# Designing a minibinder for acetyltransferase YpeA

Target, acetyltransferase YpeA (possibly a single domain): MSKEYTIRVMTLEDYDEVYALWMGIHGFGIRSIDDSKEGVERFLKRNPTTSMVAVADGKIVGAILCGHDGRRGCLYHVCVHEDYRKNGIGKAMAVACMRALQKEKINKVSLIAFKSNELGNHFWKDAGWCFREDLNYYDFTLNEANITRFNQ

Starting binder: RELFFDDENDILWRMLLKLFEELAERAAEDGDDGGLVIRIIDVDDDGDVDVLTFYLRFDGGDITILRRRRR

This is the structural model for those sequences.
């Protein structure tokens, strides 16, 4: 295992490797339109400086999609390769995303995690993120062709 | 020791310090006397590259941080 990691801004050139990382994680949800190369390109064009990858041993071992709407930031698809966990990579990437958001004058960032994702929820609480029991989350599907499939 | 920070009360700086303290504690509990190097590459509005490098040495319990700016 490498004793060195580099965290840097994700660009579209990273897409194929990041997609492969996503597909290697059991239970990870992939949306057919949003997570297509075109969908990620659209996201990265709107948010060119806030998504991050972690590189170790010459390959991408972690990724976070991060963006904002000019008011609030959000993290998506936070992941670290199984063999590279427990070395602080996920938390360090999140901090890098948060710093990038600060530079764009964003004062708050959030994320949404499944209640059943015990490891992920423990991770965020341990990183000092605030669990909000006082809010409801509602979404509405605008395009039914954007199908979510979960990795086996 | 090479510590470079704009504001010691910066919430993100404190999160990074806590992260590294926890990594060092785990390494000590496991008897790991190695280290870890983490680089975070930050590019400002002018295209200048600012590299924040953390050198964690578990053997001495020290955390050494070096910030380097590249162009």
């Amino acid at each position: 295992m490498s004793k060195e990691y580099t965290i840097r801004v994700m660009t579209l050139e990273d897409y194929d490797e990041v997609y492969a990382l996503w597909m290697g994680i059991h239970g990870f949800g992939i949306r057919s339109i949003d997570d297509s190369k075109e969908g990620v390109e659209r996201f990265l064009k709107r948010n060119p400086t806030t998504s991050m990858v972690a590189v170790a041993d010459g390959k991408i071992v972690g990724a976070i999609l991060c963006g904002h709407d000019g008011r609030r930031g959000c993290l998506y698809h936070v992941c670290v390769h199984e063999d590279y966990r427990k070395n602080g990579i996920g938390k360090a990437m999140a901090v890098a995303c948060m710093r990038a958001l600060q530079k764009e004058k964003i004062n708050k960032v959030s994320l949404i995690a499944f209640k059943s994702n015990e490891l992920g929820n423990h991770f965020w609480k341990d990183a000092g993120w605030c669990f909000r029991e006082d809010l409801n989350y509602y979404d509405f599907t605008l395009n039914e062709a954007n199908i979510t499939r979960f990795n086996q | 020791r090479e510590l470079f920070f704009d504001d010691e009360n910066d919430i993100l700086w404190r999160m990074l310090l806590k992260l590294f303290e926890e990594l060092a504690e785990r390494a000590a509990e496991d008897g790991d006397d190695g280290g870890l190097v983490i680089r975070i590459i930050d590019v400002d509005d002018d295209g200048d590259v600012d590299v924040l490098t953390f050198y964690l040495r578990f053997d001495g319990g020290d955390i050494t941080i070096l910030r380097r700016r590249r162009r």

The site includes a target strand, Glu4 to Val9, and a helical face, Lys91 to Lys103, preceded by a loop containing Asn87 and Gly88. The binder's first strand pairs with the target strand, while its first helix lies against the helical face. All structures and binding outcomes here are computed, not measured.

Each mutant is made from, and compared with, the best design so far. Mutations are always in the binder.

## The paired strands

Q: Ile41 touches target Thr6 and Arg8 and forms a backbone hydrogen bond with Ile7. Does Ile41 to Phe make the binder less effective?

A: Yes, it is predicted to be less effective. Phe keeps the same contacts, so they do not explain the loss; a bulky ring may suit these polar neighbors poorly.

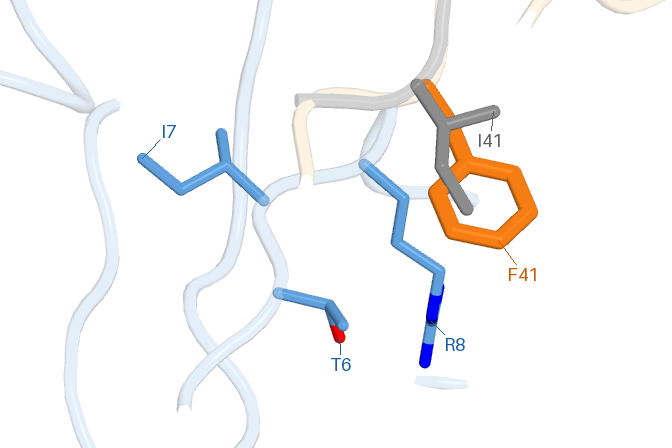
Ile41 to Phe beside target Thr6, Ile7 and Arg8, with the old side chain gray, the new one orange and target residues blue. Each close-up shows one of several predicted models, with close polar atoms joined by dashes; a bond that most other predictions lack is treated as absent in the text.

Q: Leu36 rests against target Lys3 and Tyr5. Arg39 forms a salt bridge with Glu4, touches Thr6 and pairs with the backbone of Tyr5 and Ile7. What do Leu36 to Lys and Arg39 to Lys together do to the interaction?

A: Nothing notable; the modelled interaction holds. Lys39 preserves arginine's charge and contacts, while Lys36 trades its packing for a hydrogen bond to target Asn87. Neither mutation is kept.

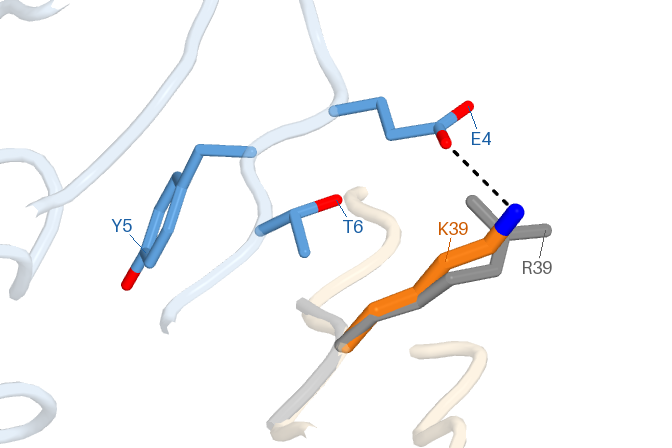
Arg39 to Lys, with target Glu4, Tyr5 and Thr6.

Q: Val37 touches target Glu4 and hydrogen-bonds through its backbone to Lys3 and Tyr5. Does Val37 to Thr tend to improve or spoil binding?

A: It tends to improve predicted binding, and is carried forward. The contacts are unchanged. Threonine retains valine's strand-favoring branch at the beta carbon, and its hydroxyl probably suits the charged surroundings better.

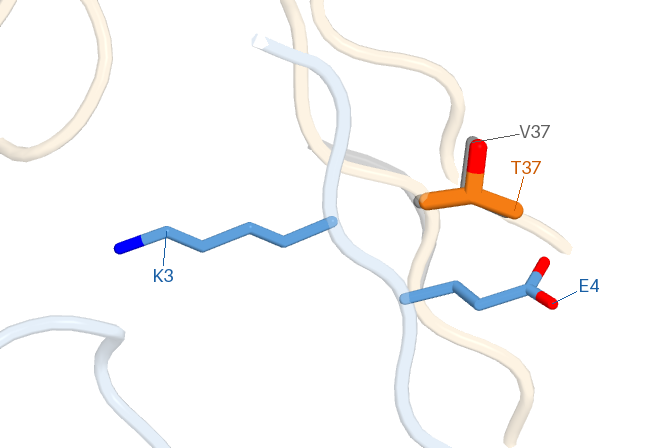
Val37 to Thr, with target Lys3 and Glu4.

Q: Thr37 now holds that pairing beside target Glu4. Does Thr37 to Asn make the binder less effective?

A: Yes, far less in the prediction, which finds no reliable binding arrangement. Asparagine is polar too, but lacks beta branching and favors strands less, which may undermine the pairing.

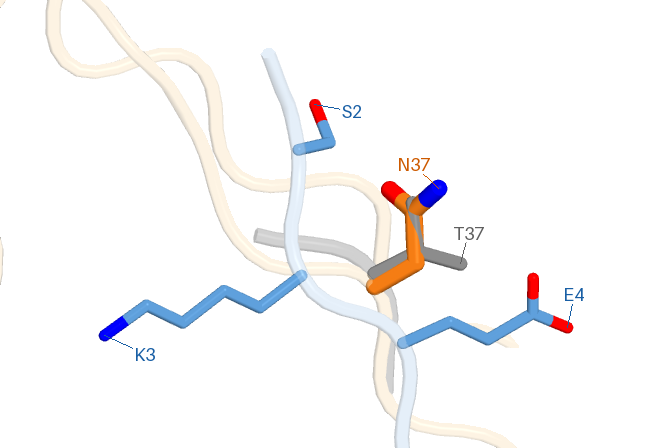
Thr37 to Asn, with target Ser2, Lys3 and Glu4.

Q: Asp44 only grazes target Lys103. What does Asp44 to Glu do to the interaction?

A: It greatly loosens the predicted interaction, leaving the binder's placement uncertain. The charge is unchanged, and so faint a contact does not explain the result.

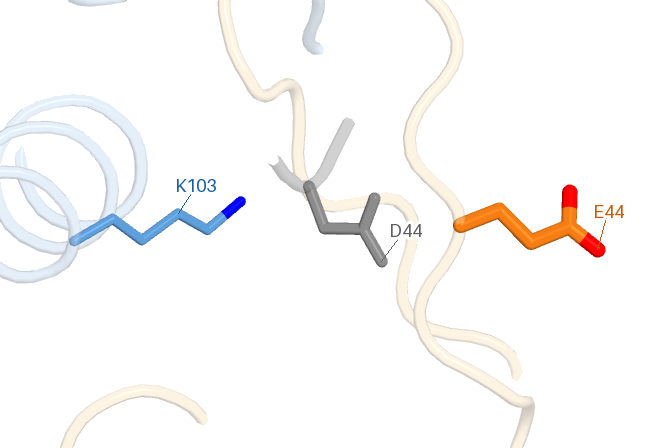
Asp44 to Glu near target Lys103, with the mutant laid onto the earlier design's pose.

## The helix face

Q: Leu19 nestles against target Gly88, Lys91 and Ala92, while Gly34 has no lasting target contact. Do Leu19 to Arg and Gly34 to Ala together improve or spoil binding?

A: They spoil predicted binding badly, and no dependable complex emerges. Arginine may crowd the site and repel target Lys91, or alanine may strain the binder's loop; the effects cannot be separated.

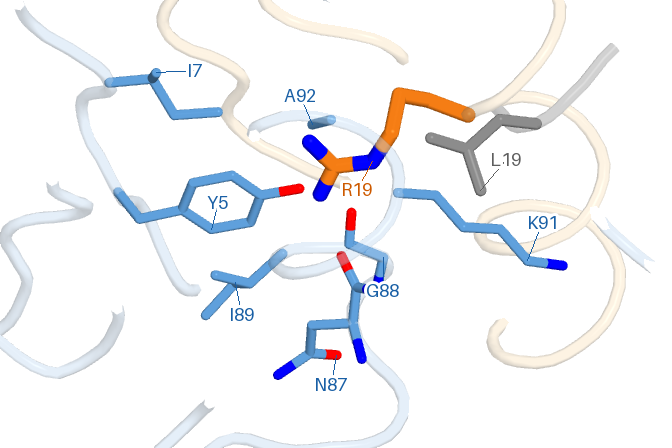
Leu19 to Arg, laid onto the earlier design's pose, with target residues including Gly88, Lys91 and Ala92.

Q: Phe20 makes no consistent contact with the target. Does Phe20 to Ile make the binder less effective?

A: Yes, it is predicted to be far less effective, with no trustworthy placement. The ring may support the binder's own core, holding helix and strand in position.

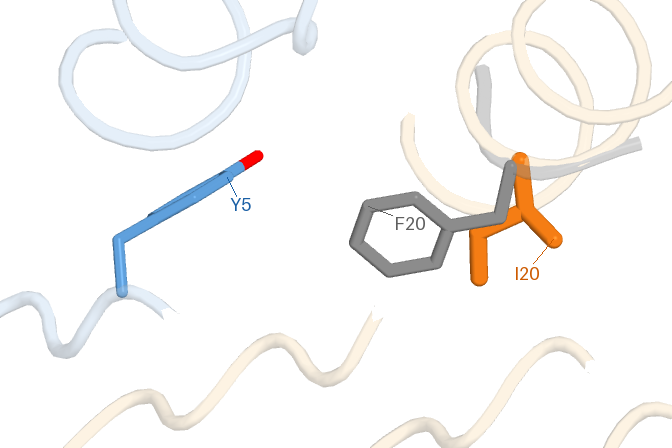
Phe20 to Ile, with target Tyr5.

Q: Leu12 lies against target Met98 and Arg99, and Leu16 against Val95. What do Leu12 to Phe and Leu16 to Glu together do to the interaction?

A: They loosen the modelled interaction severely, and the binder's position becomes unclear. Burying a charge against Val95 is probably costly, though the larger Phe12 could also be responsible.

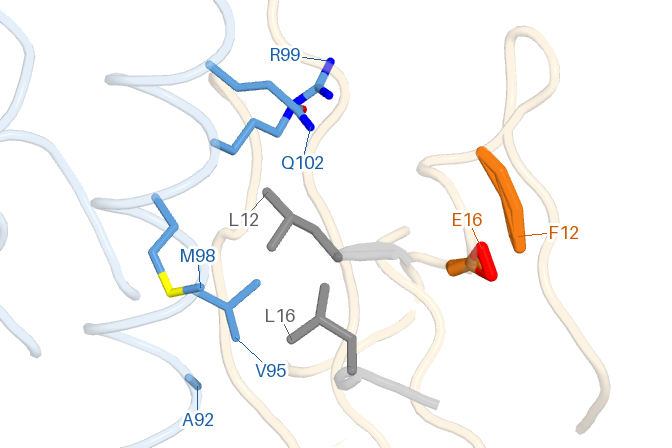
Leu12 to Phe and Leu16 to Glu, laid onto the earlier design's pose, with target Ala92, Val95, Met98, Arg99 and Gln102.

## The strand near target Arg8 and Lys103

Q: Ile41 still lies against target Thr6 and Arg8, paired with Ile7. Does Ile41 to Glu tend to improve or spoil binding?

A: It tends to improve predicted binding, and joins Thr37 in the best design so far. The contacts persist, with no salt bridge appearing. A negative charge near Arg8 may nonetheless suit this spot better than hydrophobic Ile or Phe.

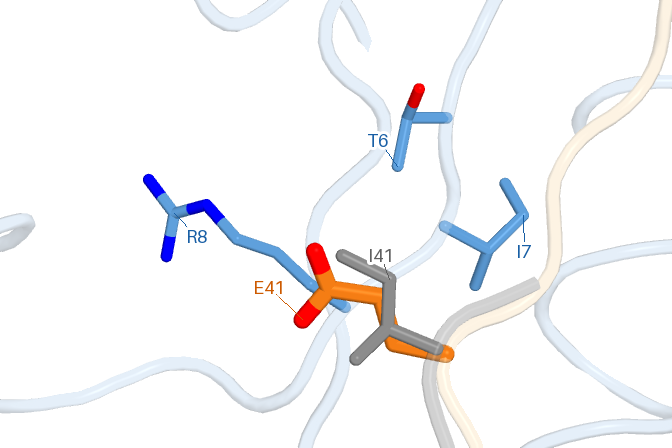
Ile41 to Glu, with target Thr6, Ile7 and Arg8.

Q: Glu2 has no regular target contact, and the backbone of Val43 hydrogen-bonds to target Lys103. Do Glu2 to Pro and Val43 to Pro together make the binder less effective?

A: No, it is predicted to be more effective, and both are kept. Pro43 retains the hydrogen bond, and Pro2 gains no contact. Proline may stiffen the backbone helpfully, but neither mutation can be credited alone.

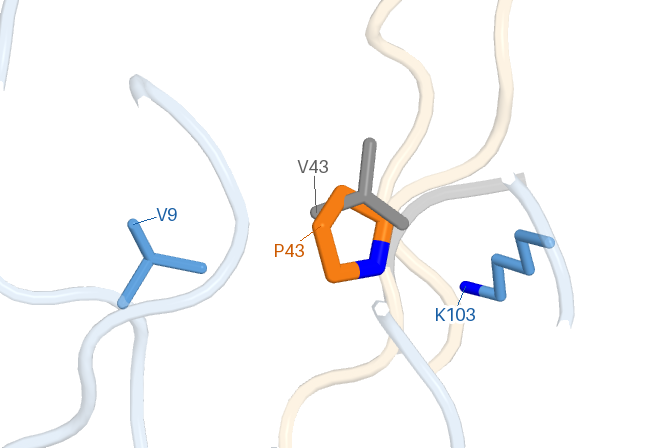
Val43 to Pro, with target Val9 and Lys103.

## The helix near target Asn87 and Gly88

Q: Leu19 now touches target Gly88 and Lys91. What does Leu19 to Ile do to the interaction?

A: It loosens the predicted interaction. Ile19 keeps Lys91 but loses Gly88. Binder Met15 gains contact with target Ala127, while binder Lys18 loses its hydrogen bond to the backbone of target Asp126. The altered branching probably shifts how the helix sits.

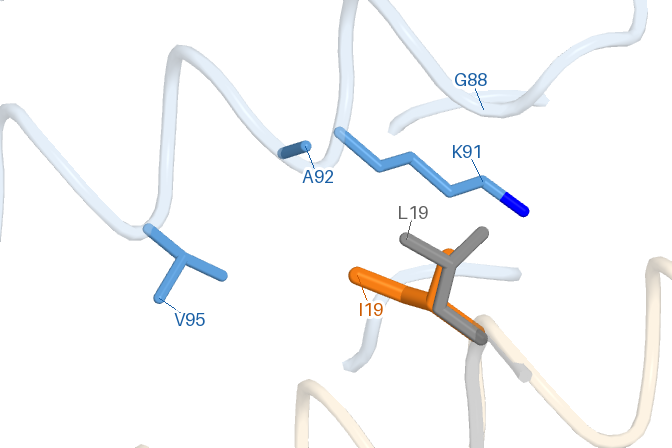
Leu19 to Ile, with target Gly88, Lys91, Ala92 and Val95.

Q: Leu23 leans on target Asn87. Does Leu23 to Glu tend to improve or spoil binding?

A: It strongly spoils predicted binding, although Glu23 still touches Asn87 and binder Gly35 gains a backbone hydrogen bond with target Lys3. The contacts leave this unexplained; perhaps the position is too sheltered for a charge.

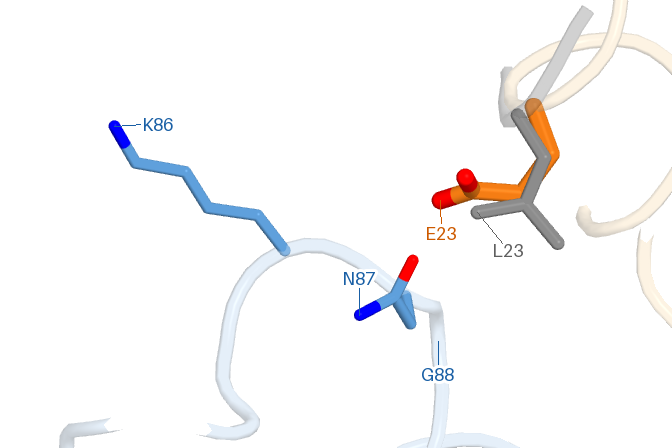
Leu23 to Glu, with target Lys86, Asn87 and Gly88.

## The periphery and the region around target Lys3

Q: Neither Arg1 nor Asp50 stays in contact with the target. Do Arg1 to Met and Asp50 to Glu together make the binder less effective?

A: Yes, it is predicted to be less effective. Neither replacement engages the target, so the contacts offer no explanation.

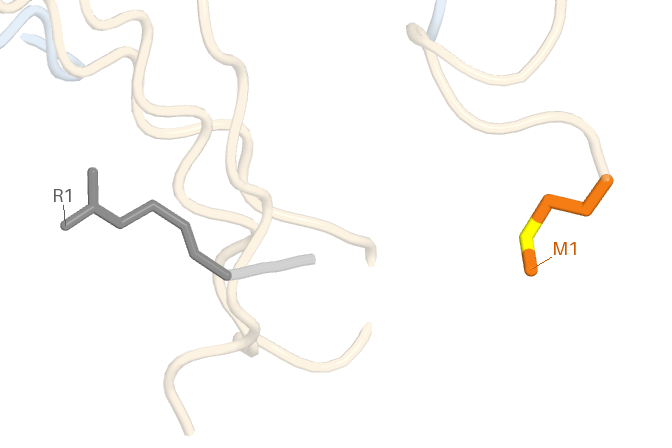
Arg1 to Met, with the old binder laid onto the new pose and no target residue close enough to draw.

Q: Thr37 pairs with target Lys3 and Tyr5 and touches Glu4. What does Thr37 to Lys do to the interaction?

A: It loosens the modelled interaction. The contacts remain, but no salt bridge forms with Glu4. Like asparagine, lysine lacks beta branching, again suggesting that shape matters here.

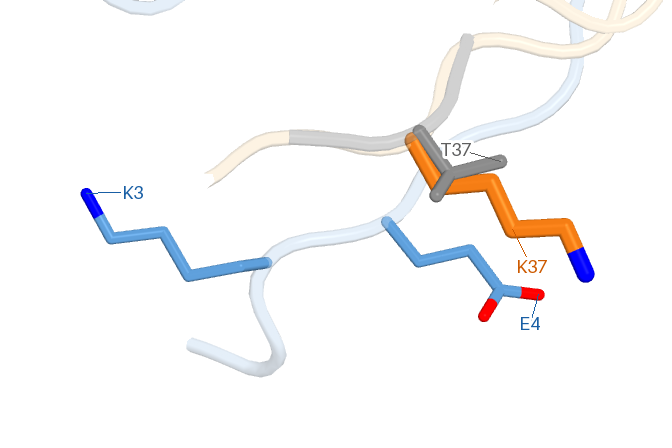
Thr37 to Lys, with target Lys3 and Glu4.

Q: Asp32 forms a salt bridge with target Lys3. Does Asp32 to Glu tend to improve or spoil binding?

A: It tends to spoil predicted binding, even though the bridge survives. The longer, more flexible side chain may cost more to hold in place.

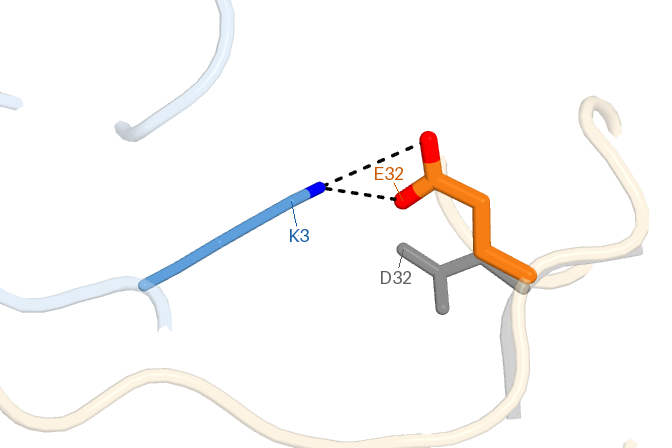
Asp32 to Glu, with target Lys3.

Q: Leu23 touches target Asn87, and Gly35 just brushes Lys3. Do Leu23 to Val and Gly35 to Ser together make the binder less effective?

A: Yes, less effective in the prediction. Val23 still meets Asn87, and Ser35 hydrogen-bonds to target Ser2 and, backbone to backbone, to Met1 and Lys3. However, binder Lys18 loses its bond to target Asp126, and binder Glu22 its salt bridge with target Lys91. Those losses may outweigh the gains, and either mutation could cause them.

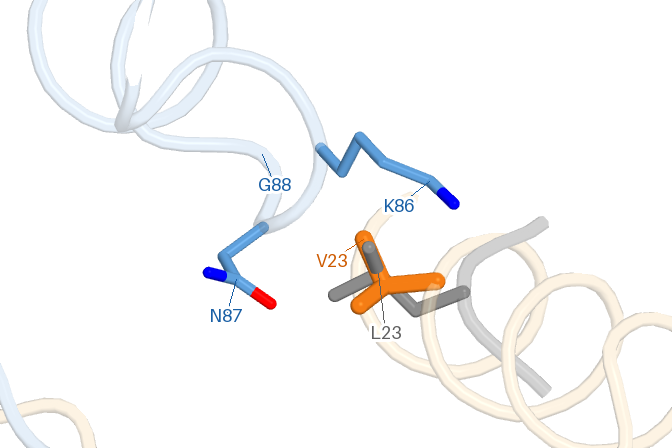
Leu23 to Val, with target Lys86, Asn87 and Gly88.

## What the target asks of a binder

The best design overall carries Glu2 to Pro, Val37 to Thr, Ile41 to Glu and Val43 to Pro, and is predicted to bind far better than the start, with a confidently modelled interface.

Its sequence: RPLFFDDENDILWRMLLKLFEELAERAAEDGDDGGLTIRIEDPDDDGDVDVLTFYLRFDGGDITILRRRRR

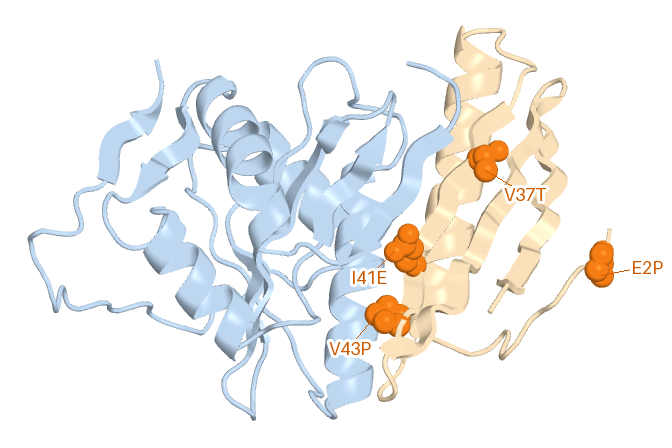
The final complex, with the target pale blue, the binder pale orange and side chains that differ from the start as orange spheres.

The predictions favor a binder strand paired with target Lys3, Tyr5 and Ile7, carrying small, polar, beta-branched Thr at 37 and acidic Glu at 41. Prolines at 2 and 43 are favored as a pair. The modelled salt bridges call for a positive residue at binder position 39, facing target Glu4, and acids at 22, 32 and 42, facing target Lys91, Lys3 and the Arg99/Lys103 pair, respectively.

On the binder's helix, the predictions favor hydrophobic Leu12, Met15 and Leu16 over the target patch around Val95 and Met98, Leu19 at target Gly88 and Lys91, and Leu23 at target Asn87, with binder Phe20 retained. They argue against charges at these leucines (tested alone only at 23), Ile at 19 or 20, Asn or Lys at 37, Phe at 41, and lengthening Asp32 or Asp44 to Glu.